User: Here is the target, a Tir chaperone protein (CesT) family protein from Comamonadaceae: MERLEFERLCCDASAELGVADTGALGQGFGSTFRDVRFETSFDEAGDSFLLLAELGEIEESQRAAVYENMLIAQHMTWNRPSLRFGFDPERRKVMLCVEAHFGQQTGGAWLAKLMRAVAAQALEWRQTLLAGKVREGGLGHQA
And here is the starting nanobody: QVQLQESGGGLVQPGGSLRLSCAASGTLVGLNAMGWYRQAPGKERELVASILGVLFTKYAESVEGRFTISRDNVKNTLYLQMNSLKPEDTAMYYCRDFFSNSWGQGTQVTVSS

Co-folded model of the target and the binder:
Amino acid sequence: MERLEFERLCCDASAELGVADTGALGQGFGSTFRDVRFETSFDEAGDSFLLLAELGEIEESQRAAVYENMLIAQHMTWNRPSLRFGFDPERRKVMLCVEAHFGQQTGGAWLAKLMRAVAAQALEWRQTLLAGKVREGGLGHQA
Amino acid sequence: QVQLQESGGGLVQPGGSLRLSCAASGTLVGLNAMGWYRQAPGKERELVASILGVLFTKYAESVEGRFTISRDNVKNTLYLQMNSLKPEDTAMYYCRDFFSNSWGQGTQVTVSS
């Protein structure tokens, strides 16, 4: 896909999502939807792009346990679409990286649907996985 | 502790359907990495289907298109809808929570004419 086509794809998705700066995502700048910061990484030579979503910070006392659970999750999702966790050393934030392949359904509506799903997952995990709360309180704990 | 209890197994004819349930406590099904495994007599336990969050499901090749993994976050329950059942699907079926490495006791599925 050519860069201008990718920029239009991101603009159309941003417009569908109601994001104020519809040009930011396609130009590699941060764009926020439902309190989730998104970025893209695009290379014209490939048949895919990366959608990066900021998950958030991990409480220090929970860091080791949360990292283990993230590694387990990544091991379970090595198939397509890929789930990849990353850490942004500048912002000190956990990132969710989704590799998205171009295909017959590629378009603004398709990307908007993907971004809605990723945002929902990020918001859910901020309250649970990143907070160390993958268990019900009081029922399955080892104090 | 995490506790997982499977139900919904039974005897069914080829081509029939069953819905397995895994009631969970001590873990949040909707936020977890969870899966269904099966073990036929004399065979190793194999992954049938897994789910992570809202985005990711995975199926064994032998069940893809016939089985559907899902969850109900209100009931804190994992499901396996099994359609177009075959004699080869006969096994003890187990629910697993990957984050705690916890297993249920299993539910028997038998597919025979």
């Amino acid at each position: 896909m050519e860069r201008l086509e990718f920029e239009r794809l991101c603009c159309d998705a941003s417009a569908e999502l109601g994001v104020a700066d519809t040009g930011a995502l396609g130009q590699g700048f941060g764009s926020t939807f439902r309190d989730v910061r998104f970025e893209t990484s695009f290379d014209e030579a490939g048949d895919s792009f990366l959608l990066l979503a900021e998950l958030g910070e991990i409480e220090e006392s929970q860091r080791a346990a949360v990292y283990e659970n993230m590694l387990i999750a990544q091991h379970m999702t090595w198939n397509r679409p890929s789930l990849r966790f990353g850490f942004d050393p500048e912002r000190r934030k956990v990132m969710l990286c989704v590799e998205a392949h171009f295909g017959q359904q590629t378009g603004g509506a398709w990307l908007a649907k993907l971004m809605r799903a990723v945002a929902a997952q990020a918001l859910e995990w901020r309250q649970t996985l990143l907070a160390g709360k993958v268990r019900e309180g009081g029922l399955g704990h080892q104090a | 502790q995490v506790q997982l209890q499977e139900s919904g197994g039974g005897l069914v004819q080829p081509g029939g359907s069953l819905r397995l349930s895994c009631a969970a406590s001590g873990t949040l099904v909707g936020l977890n990495a969870m899966g269904w495994y099966r073990q036929a007599p004399g065979k190793e336990r194999e992954l049938v289907a897994s789910i992570l969050g809202v985005l990711f499901t995975k199926y064994a090749e032998s069940v893809e298109g016939r089985f559907t993994i899902s969850r109900d976050n209100v009931k804190n329950t994992l499901y396996l809808q099994m359609n177009s059942l075959k004699p080869e699907d006969t096994a003890m079926y187990y629910c697993r929570d990957f984050f705690s490495n916890s297993w249920g006791q299993g539910t028997q599925v038998t597919v025979s004419s």
Which part of the target matters?

Advisor: The site is mostly helical, drawing on target stretches N69 to T77 and A117 to L129, with nearby loop and strand residues. Numbering is sequential along each chain, not by an antibody scheme. All structures and binding effects here are computed rather than measured, and may be mistaken. Mutations are always in the binder, and each trial is compared with the template, the best design so far.

User: What do L55F in CDR2 and F98T in CDR3 do?

Advisor: The starting design has no reliable placement on the target, so the old residues' contacts are unknown. Computed binding goes down, and the start remains the template. The mutant cannot be placed either, leaving the loss unexplained.

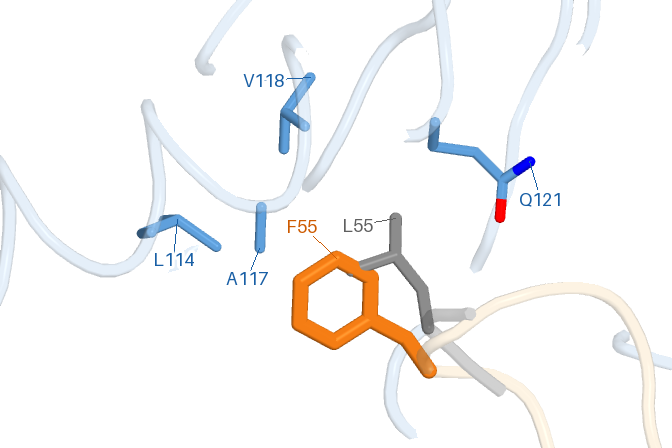
Binder mutation L55F, with the old side chain in gray, the new one in orange, and target L114, A117, V118 and Q121 in blue. Dashes in these pictures mark polar contacts in a single prediction; a bond that most other predictions lack is treated as absent in the text.

User: What about L31N in CDR1?

Advisor: The partners of binder L31 are likewise unknown. This is a predicted gain, and it becomes the template. The complex now takes a definite shape, with N31 against target T128. A smaller or more polar residue may suit this loop position.

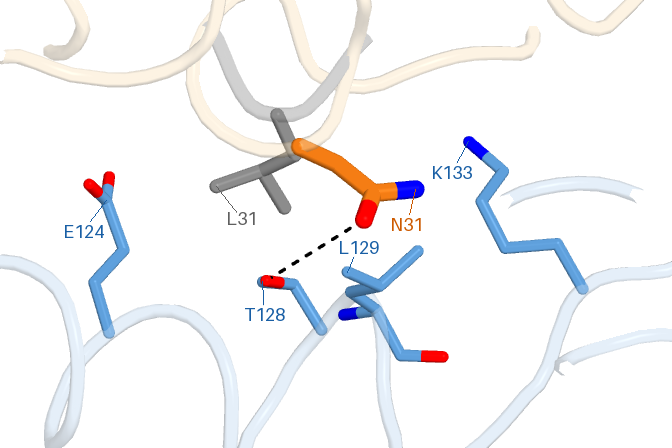
Binder L31N with target E124, T128, L129 and K133.

User: And T27R with L28K, in the same loop?

Advisor: Binder T27 has no consistent partner, and L28 grazes target T128. Computed binding hardly changes, so the template stays. R27 brushes target K133, while K28 finds nothing lasting. The binder shifts, gaining contacts with target A73, Q121 and W125 but losing its V54 packing and its K58 hydrogen bond. These changes may cancel out.

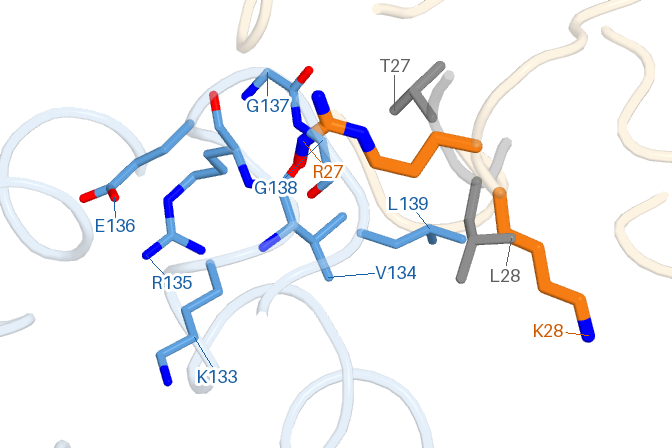
Binder T27R and L28K with target residues K133 through L139.

User: How does K58F in CDR2 fare?

Advisor: Binder K58 hydrogen-bonds to N79 in a target loop. The calculation has no real preference, and lysine stays. F58 makes no persistent contact, which suggests that the bond contributes little in this template.

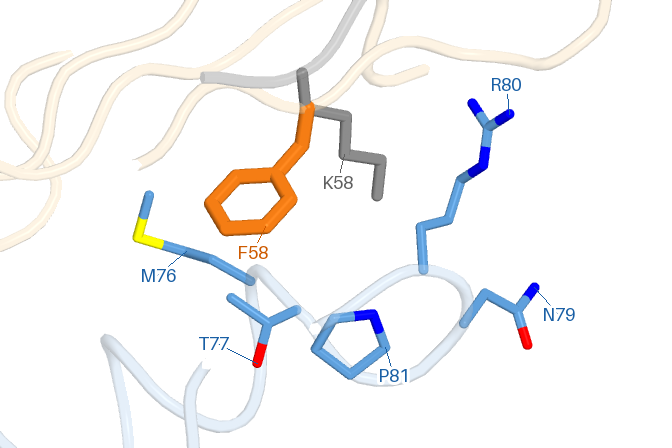
Binder K58F beside target M76, T77, N79 and R80.

User: What happens with G53I in CDR2?

Advisor: Binder G53 lies just within reach of target Q121 and W125. The modelled interaction gets much weaker, so glycine is kept. The mutant has no dependable docking position. Isoleucine probably crowds the target helix or prevents a backbone turn that glycine allows.

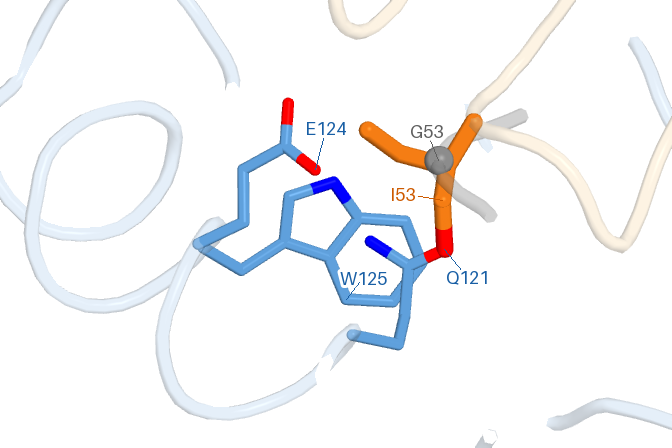
Binder G53I with target Q121, E124 and W125.

User: And F99W in CDR3?

Advisor: Binder F99 rests against target N69, I72, A73 and L129. The mutation is disfavored by the calculation and dropped. The binder's placement becomes uncertain, perhaps because the larger ring fits poorly between these helical residues.

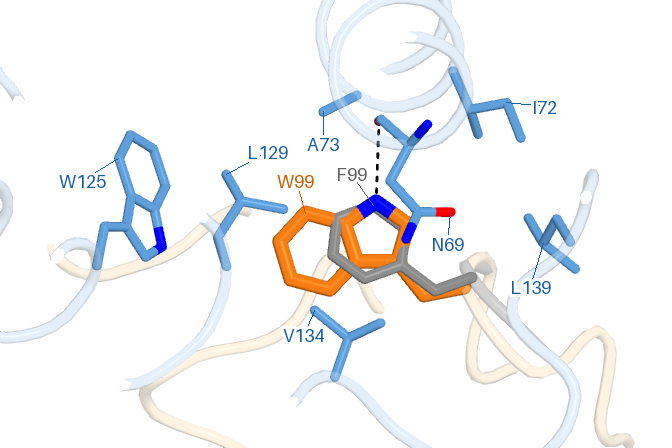
Binder F99W among target N69, I72, A73, W125 and L129.

User: What does V54L in CDR2 do?

Advisor: Binder V54 lies against target Q121 and hydrogen-bonds to it through the backbone. Computed binding holds about level, leaving the template unchanged. L54 keeps those contacts and also reaches target A120 and E124. However, binder K58 loses target N79 and binder F99 loses target A73, possibly offsetting the extra packing.

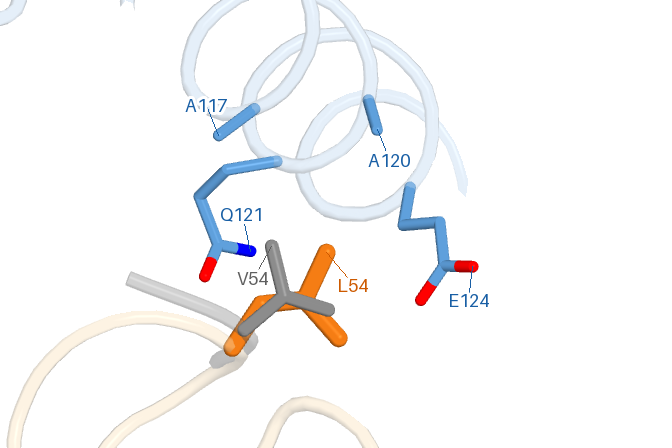
Binder V54L with target A117, A120, Q121 and E124.

User: How about F99M?

Advisor: The binder's phenylalanine spans target N69, I72, A73 and L129. Replacing it gives a predicted loss, so F99 remains. No trustworthy arrangement emerges for the mutant. Methionine is hydrophobic too, but its flexible chain may be a poor substitute for a flat, rigid ring.

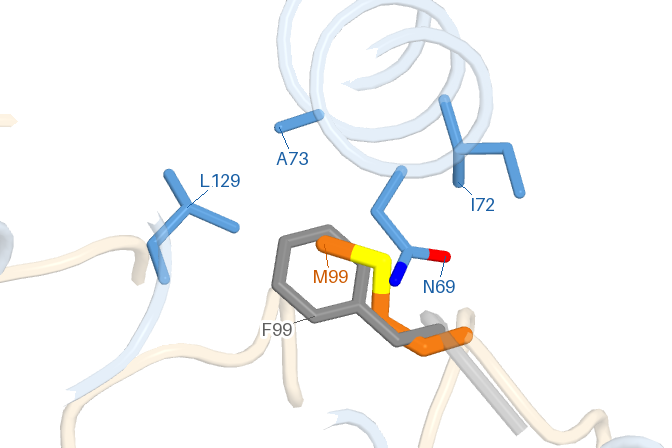
Binder F99M with target N69, I72, A73 and L129.

User: What if G53W and F99L come together?

Advisor: Binder G53 skims target Q121 and W125, while F99 covers the patch around target I72. Computed binding drops sharply, and neither mutation is kept. The complex has no clear geometry. Crowding at position 53 and loss of the ring at 99 are both plausible causes, but this trial cannot separate them.

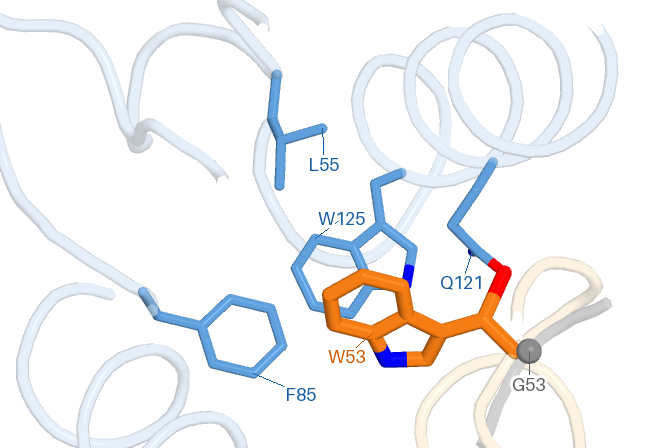
Binder G53W with the target's L55, F85, Q121 and W125.

User: And V54I with L55I in CDR2?

Advisor: Binder V54 contacts target Q121, and binder L55 sits against target A117, V118 and Q121. The modelled interaction gets stronger, and both mutations enter the template. In a shifted pose, I54 covers target A120, Q121 and E124 and retains the backbone hydrogen bond, while I55 meets target A117 and V118. Isoleucines, branched close to the backbone, may fit this helix face well, though neither can be credited alone.

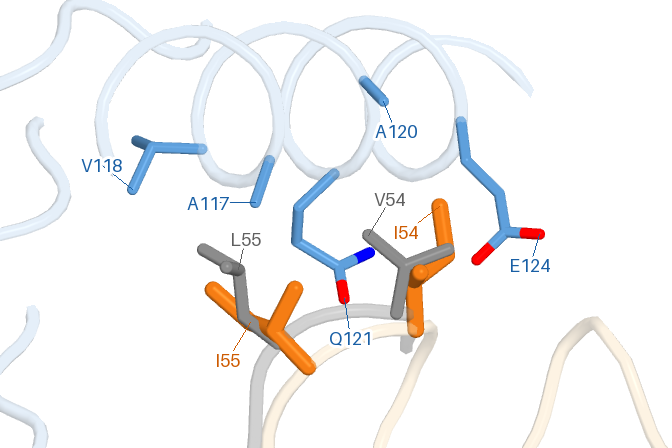
Binder V54I and L55I with target A117, V118, A120, Q121 and E124.

User: What does L52P do in that loop?

Advisor: Binder L52 nestles against target A73 and W125. The predicted loss is large, so leucine stays. P52 touches target A73 and T77 but not W125. Elsewhere, binder N32 gains a hydrogen bond to target N69, binder I54 loses target E124, and binder F99 trades target L129 for A65 and E68. Proline's short, constrained ring probably reshapes the loop and draws the binder away from the W125 helix.

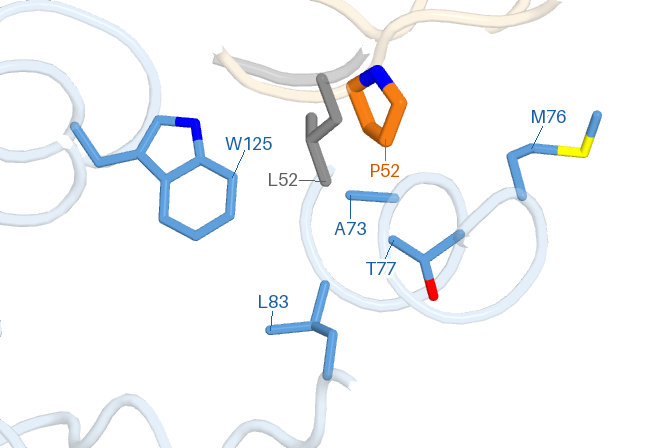
Binder L52P with target A73, M76, T77, L83 and W125.

User: How does S50R in CDR2 compare?

Advisor: Binder S50 makes only glancing contact with target M76. The calculation rates the two designs about equally, and serine is retained. R50 lies along target M76 and T77, hydrogen-bonding to the M76 backbone and to N79 as the pose shifts. The cost of confining and desolvating arginine may use up what these contacts offer.

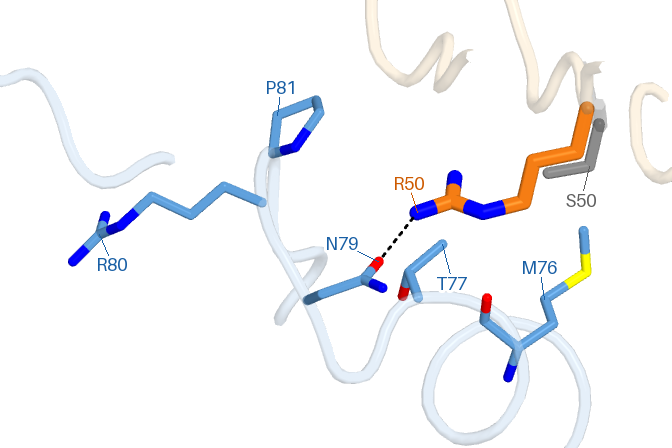
Binder S50R with target M76, T77, N79 and R80.

User: What about N31V in CDR1?

Advisor: Binder N31 leans on target T128. Computed binding goes up markedly, making this the template. V31 itself has no stable target contact. Instead the binder repositions, its N32 hydrogen-bonding to target W125 and T128 and its L52 reaching target M76. The benefit looks indirect: compact valine may shape the loop better than leucine or asparagine, so polarity seems unnecessary here.

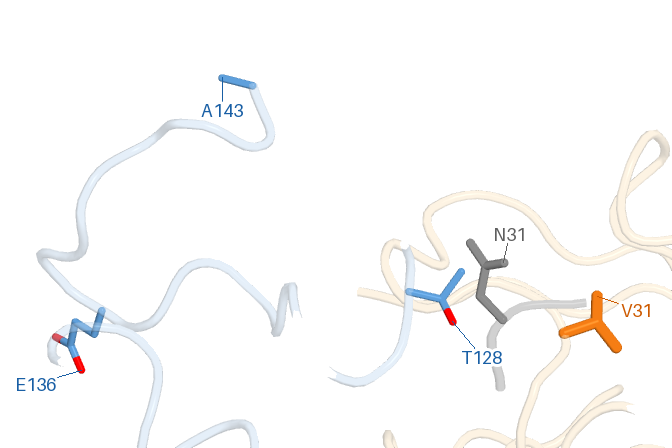
Binder N31V with target T128, E136 and A143.

User: And A33R in CDR1 with L52M in CDR2?

Advisor: Binder A33 touches target M76, and L52 contacts target A73, M76, T77 and W125. The pair is strongly disfavored by the calculation and discarded. M52 keeps the same partners, while R33 meets target M76 and W78 and hydrogen-bonds to the M76 backbone and N79. The binder moves, gaining CDR1 contacts with target V134 to E136 but losing its N32 hydrogen bonds and the contact between its I55 and target V118. Arginine's bulk may force this rearrangement, although methionine could contribute.

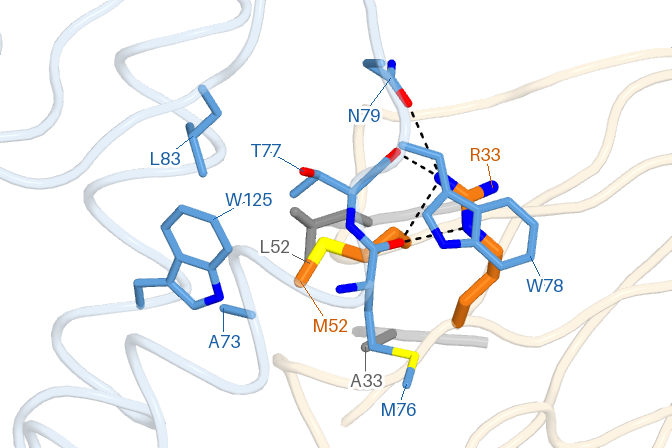
Binder A33R and L52M with target A73, M76, T77, W78, N79 and W125.

User: What happens with K58N?

Advisor: Binder K58 now hydrogen-bonds to target N79 and the backbone of M76. The modelled interaction weakens, and lysine stays. N58 only brushes target T77, N79 and R80, so it may be too short. Phenylalanine also gave up hydrogen bonding, without a predicted penalty, but in an earlier template, so the value of these bonds may depend on the pose.

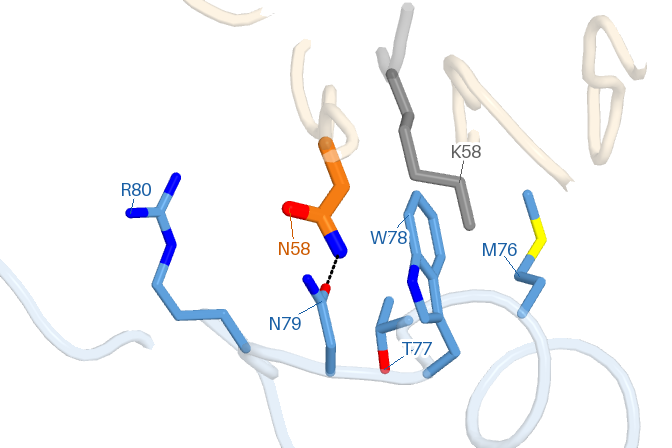
Binder K58N with target residues M76 through R80.

User: How do I54N and F99L fare together?

Advisor: Binder I54 covers target A120, Q121 and E124, and F99 contacts target N69, I72 and L129. Computed binding goes down, so the template stands. N54 keeps the backbone bond to target Q121 and swaps its packing for a hydrogen bond to E124. L99 reaches target A73 instead of L129, and as the pose shifts, binder A33 and L52 both leave target M76. Reduced hydrophobic packing is a likely cause, with either mutation potentially responsible.

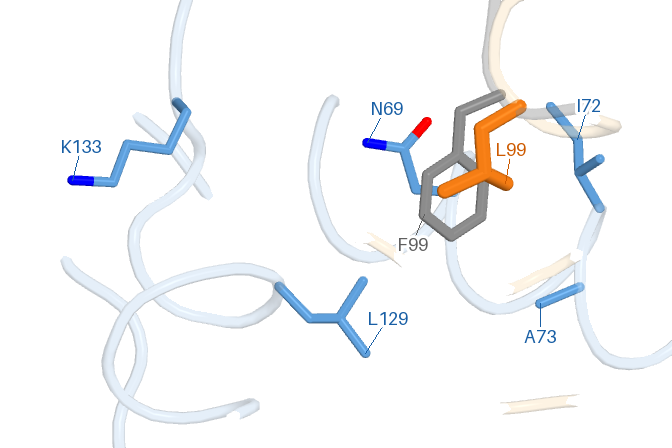
Binder F99L with target N69, I72, A73, L129 and K133.

User: What does L28G in CDR1 do?

Advisor: Binder L28 lightly touches target K133 and V134. The result is a predicted loss, and leucine is kept. G28 still grazes target K133, but the binder shifts and its A33 and L52 lose target M76. Glycine may loosen the loop, since lysine here, alongside T27R, was tolerated in an earlier template.

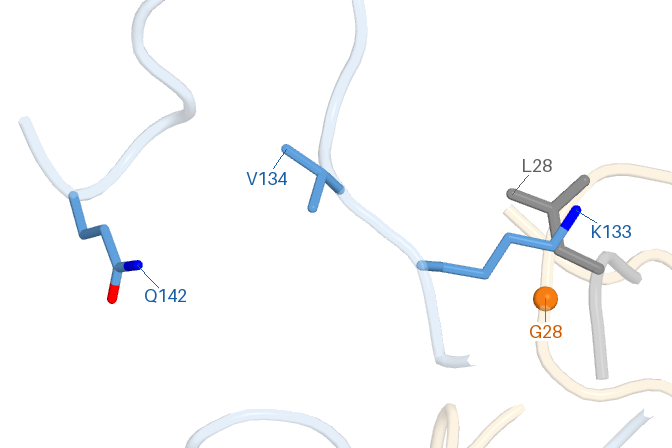
Binder L28G with target K133, V134 and Q142.

User: And I54V with F98Y?

Advisor: Binder I54 lies across target A120, Q121 and E124, and F98 rests on target M76. Computed binding is essentially unchanged, as is the template. V54 retains only the backbone bond to target Q121, and Y98 still meets target M76. Binder L52 exchanges target M76 for L83 and F85, which may compensate for the packing lost at position 54.

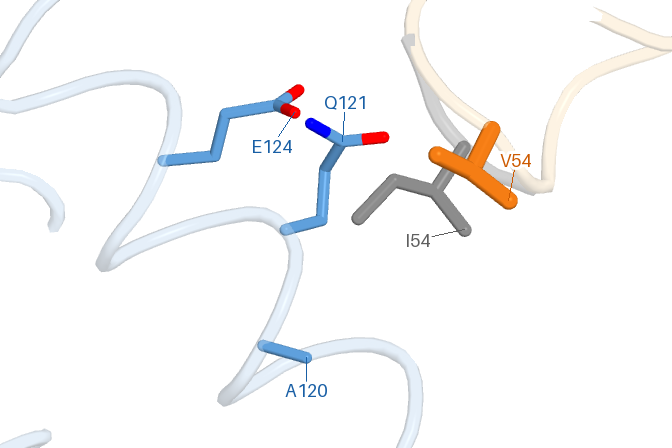
Binder I54V with target A120, Q121 and E124.

User: Which design comes out best overall?

Advisor: The one carrying L31V, V54I and L55I, with a large predicted gain over the start and a confidently modelled interface. Its sequence is: QVQLQESGGGLVQPGGSLRLSCAASGTLVGVNAMGWYRQAPGKERELVASILGIIFTKYAESVEGRFTISRDNVKNTLYLQMNSLKPEDTAMYYCRDFFSNSWGQGTQVTVSS

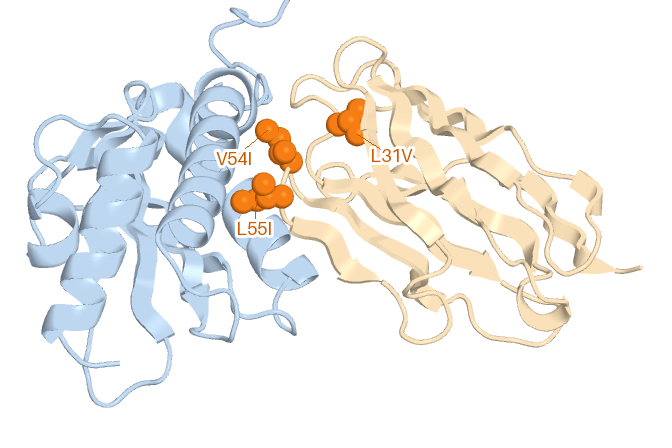
The whole final complex, with the target in pale blue, the binder in pale orange and the side chains that differ from the start as orange spheres.

User: What does this target want from a binder?

Advisor: The predictions favor hydrophobic side chains fitted to its helices. In CDR2, that means aliphatic ones: binder L52 against target A73, M76, T77 and W125, and binder I54 and I55 along the target face from A117 to E124. Aromatic rings extend the patch, with binder F56 on target L83 and W125, binder F99 on target N69, I72 and L129, and binder F98 joining the small A33 on target M76.

Polar contacts complete the modelled interface. Binder N32 hydrogen-bonds to target W125 and T128, the binder's I54 backbone to target Q121, and binder K58 to target M76 and N79. The binder's framework R71 forms a salt bridge with target E124, and its V29 touches target T128 and K133. V29, N32, F56 and R71 are never mutated, so their roles rest on the structure alone.

The calculation also favors binder residues that seem to shape the loops: valine at 31, glycine at 53 and a side chain at 28. It argues against bulk at 53, proline at 52, asparagine at 58, the tested replacements for F99, and the pairs A33R with L52M and I54N with F99L. Added contacts alone do not ensure a predicted gain, especially when they displace existing ones.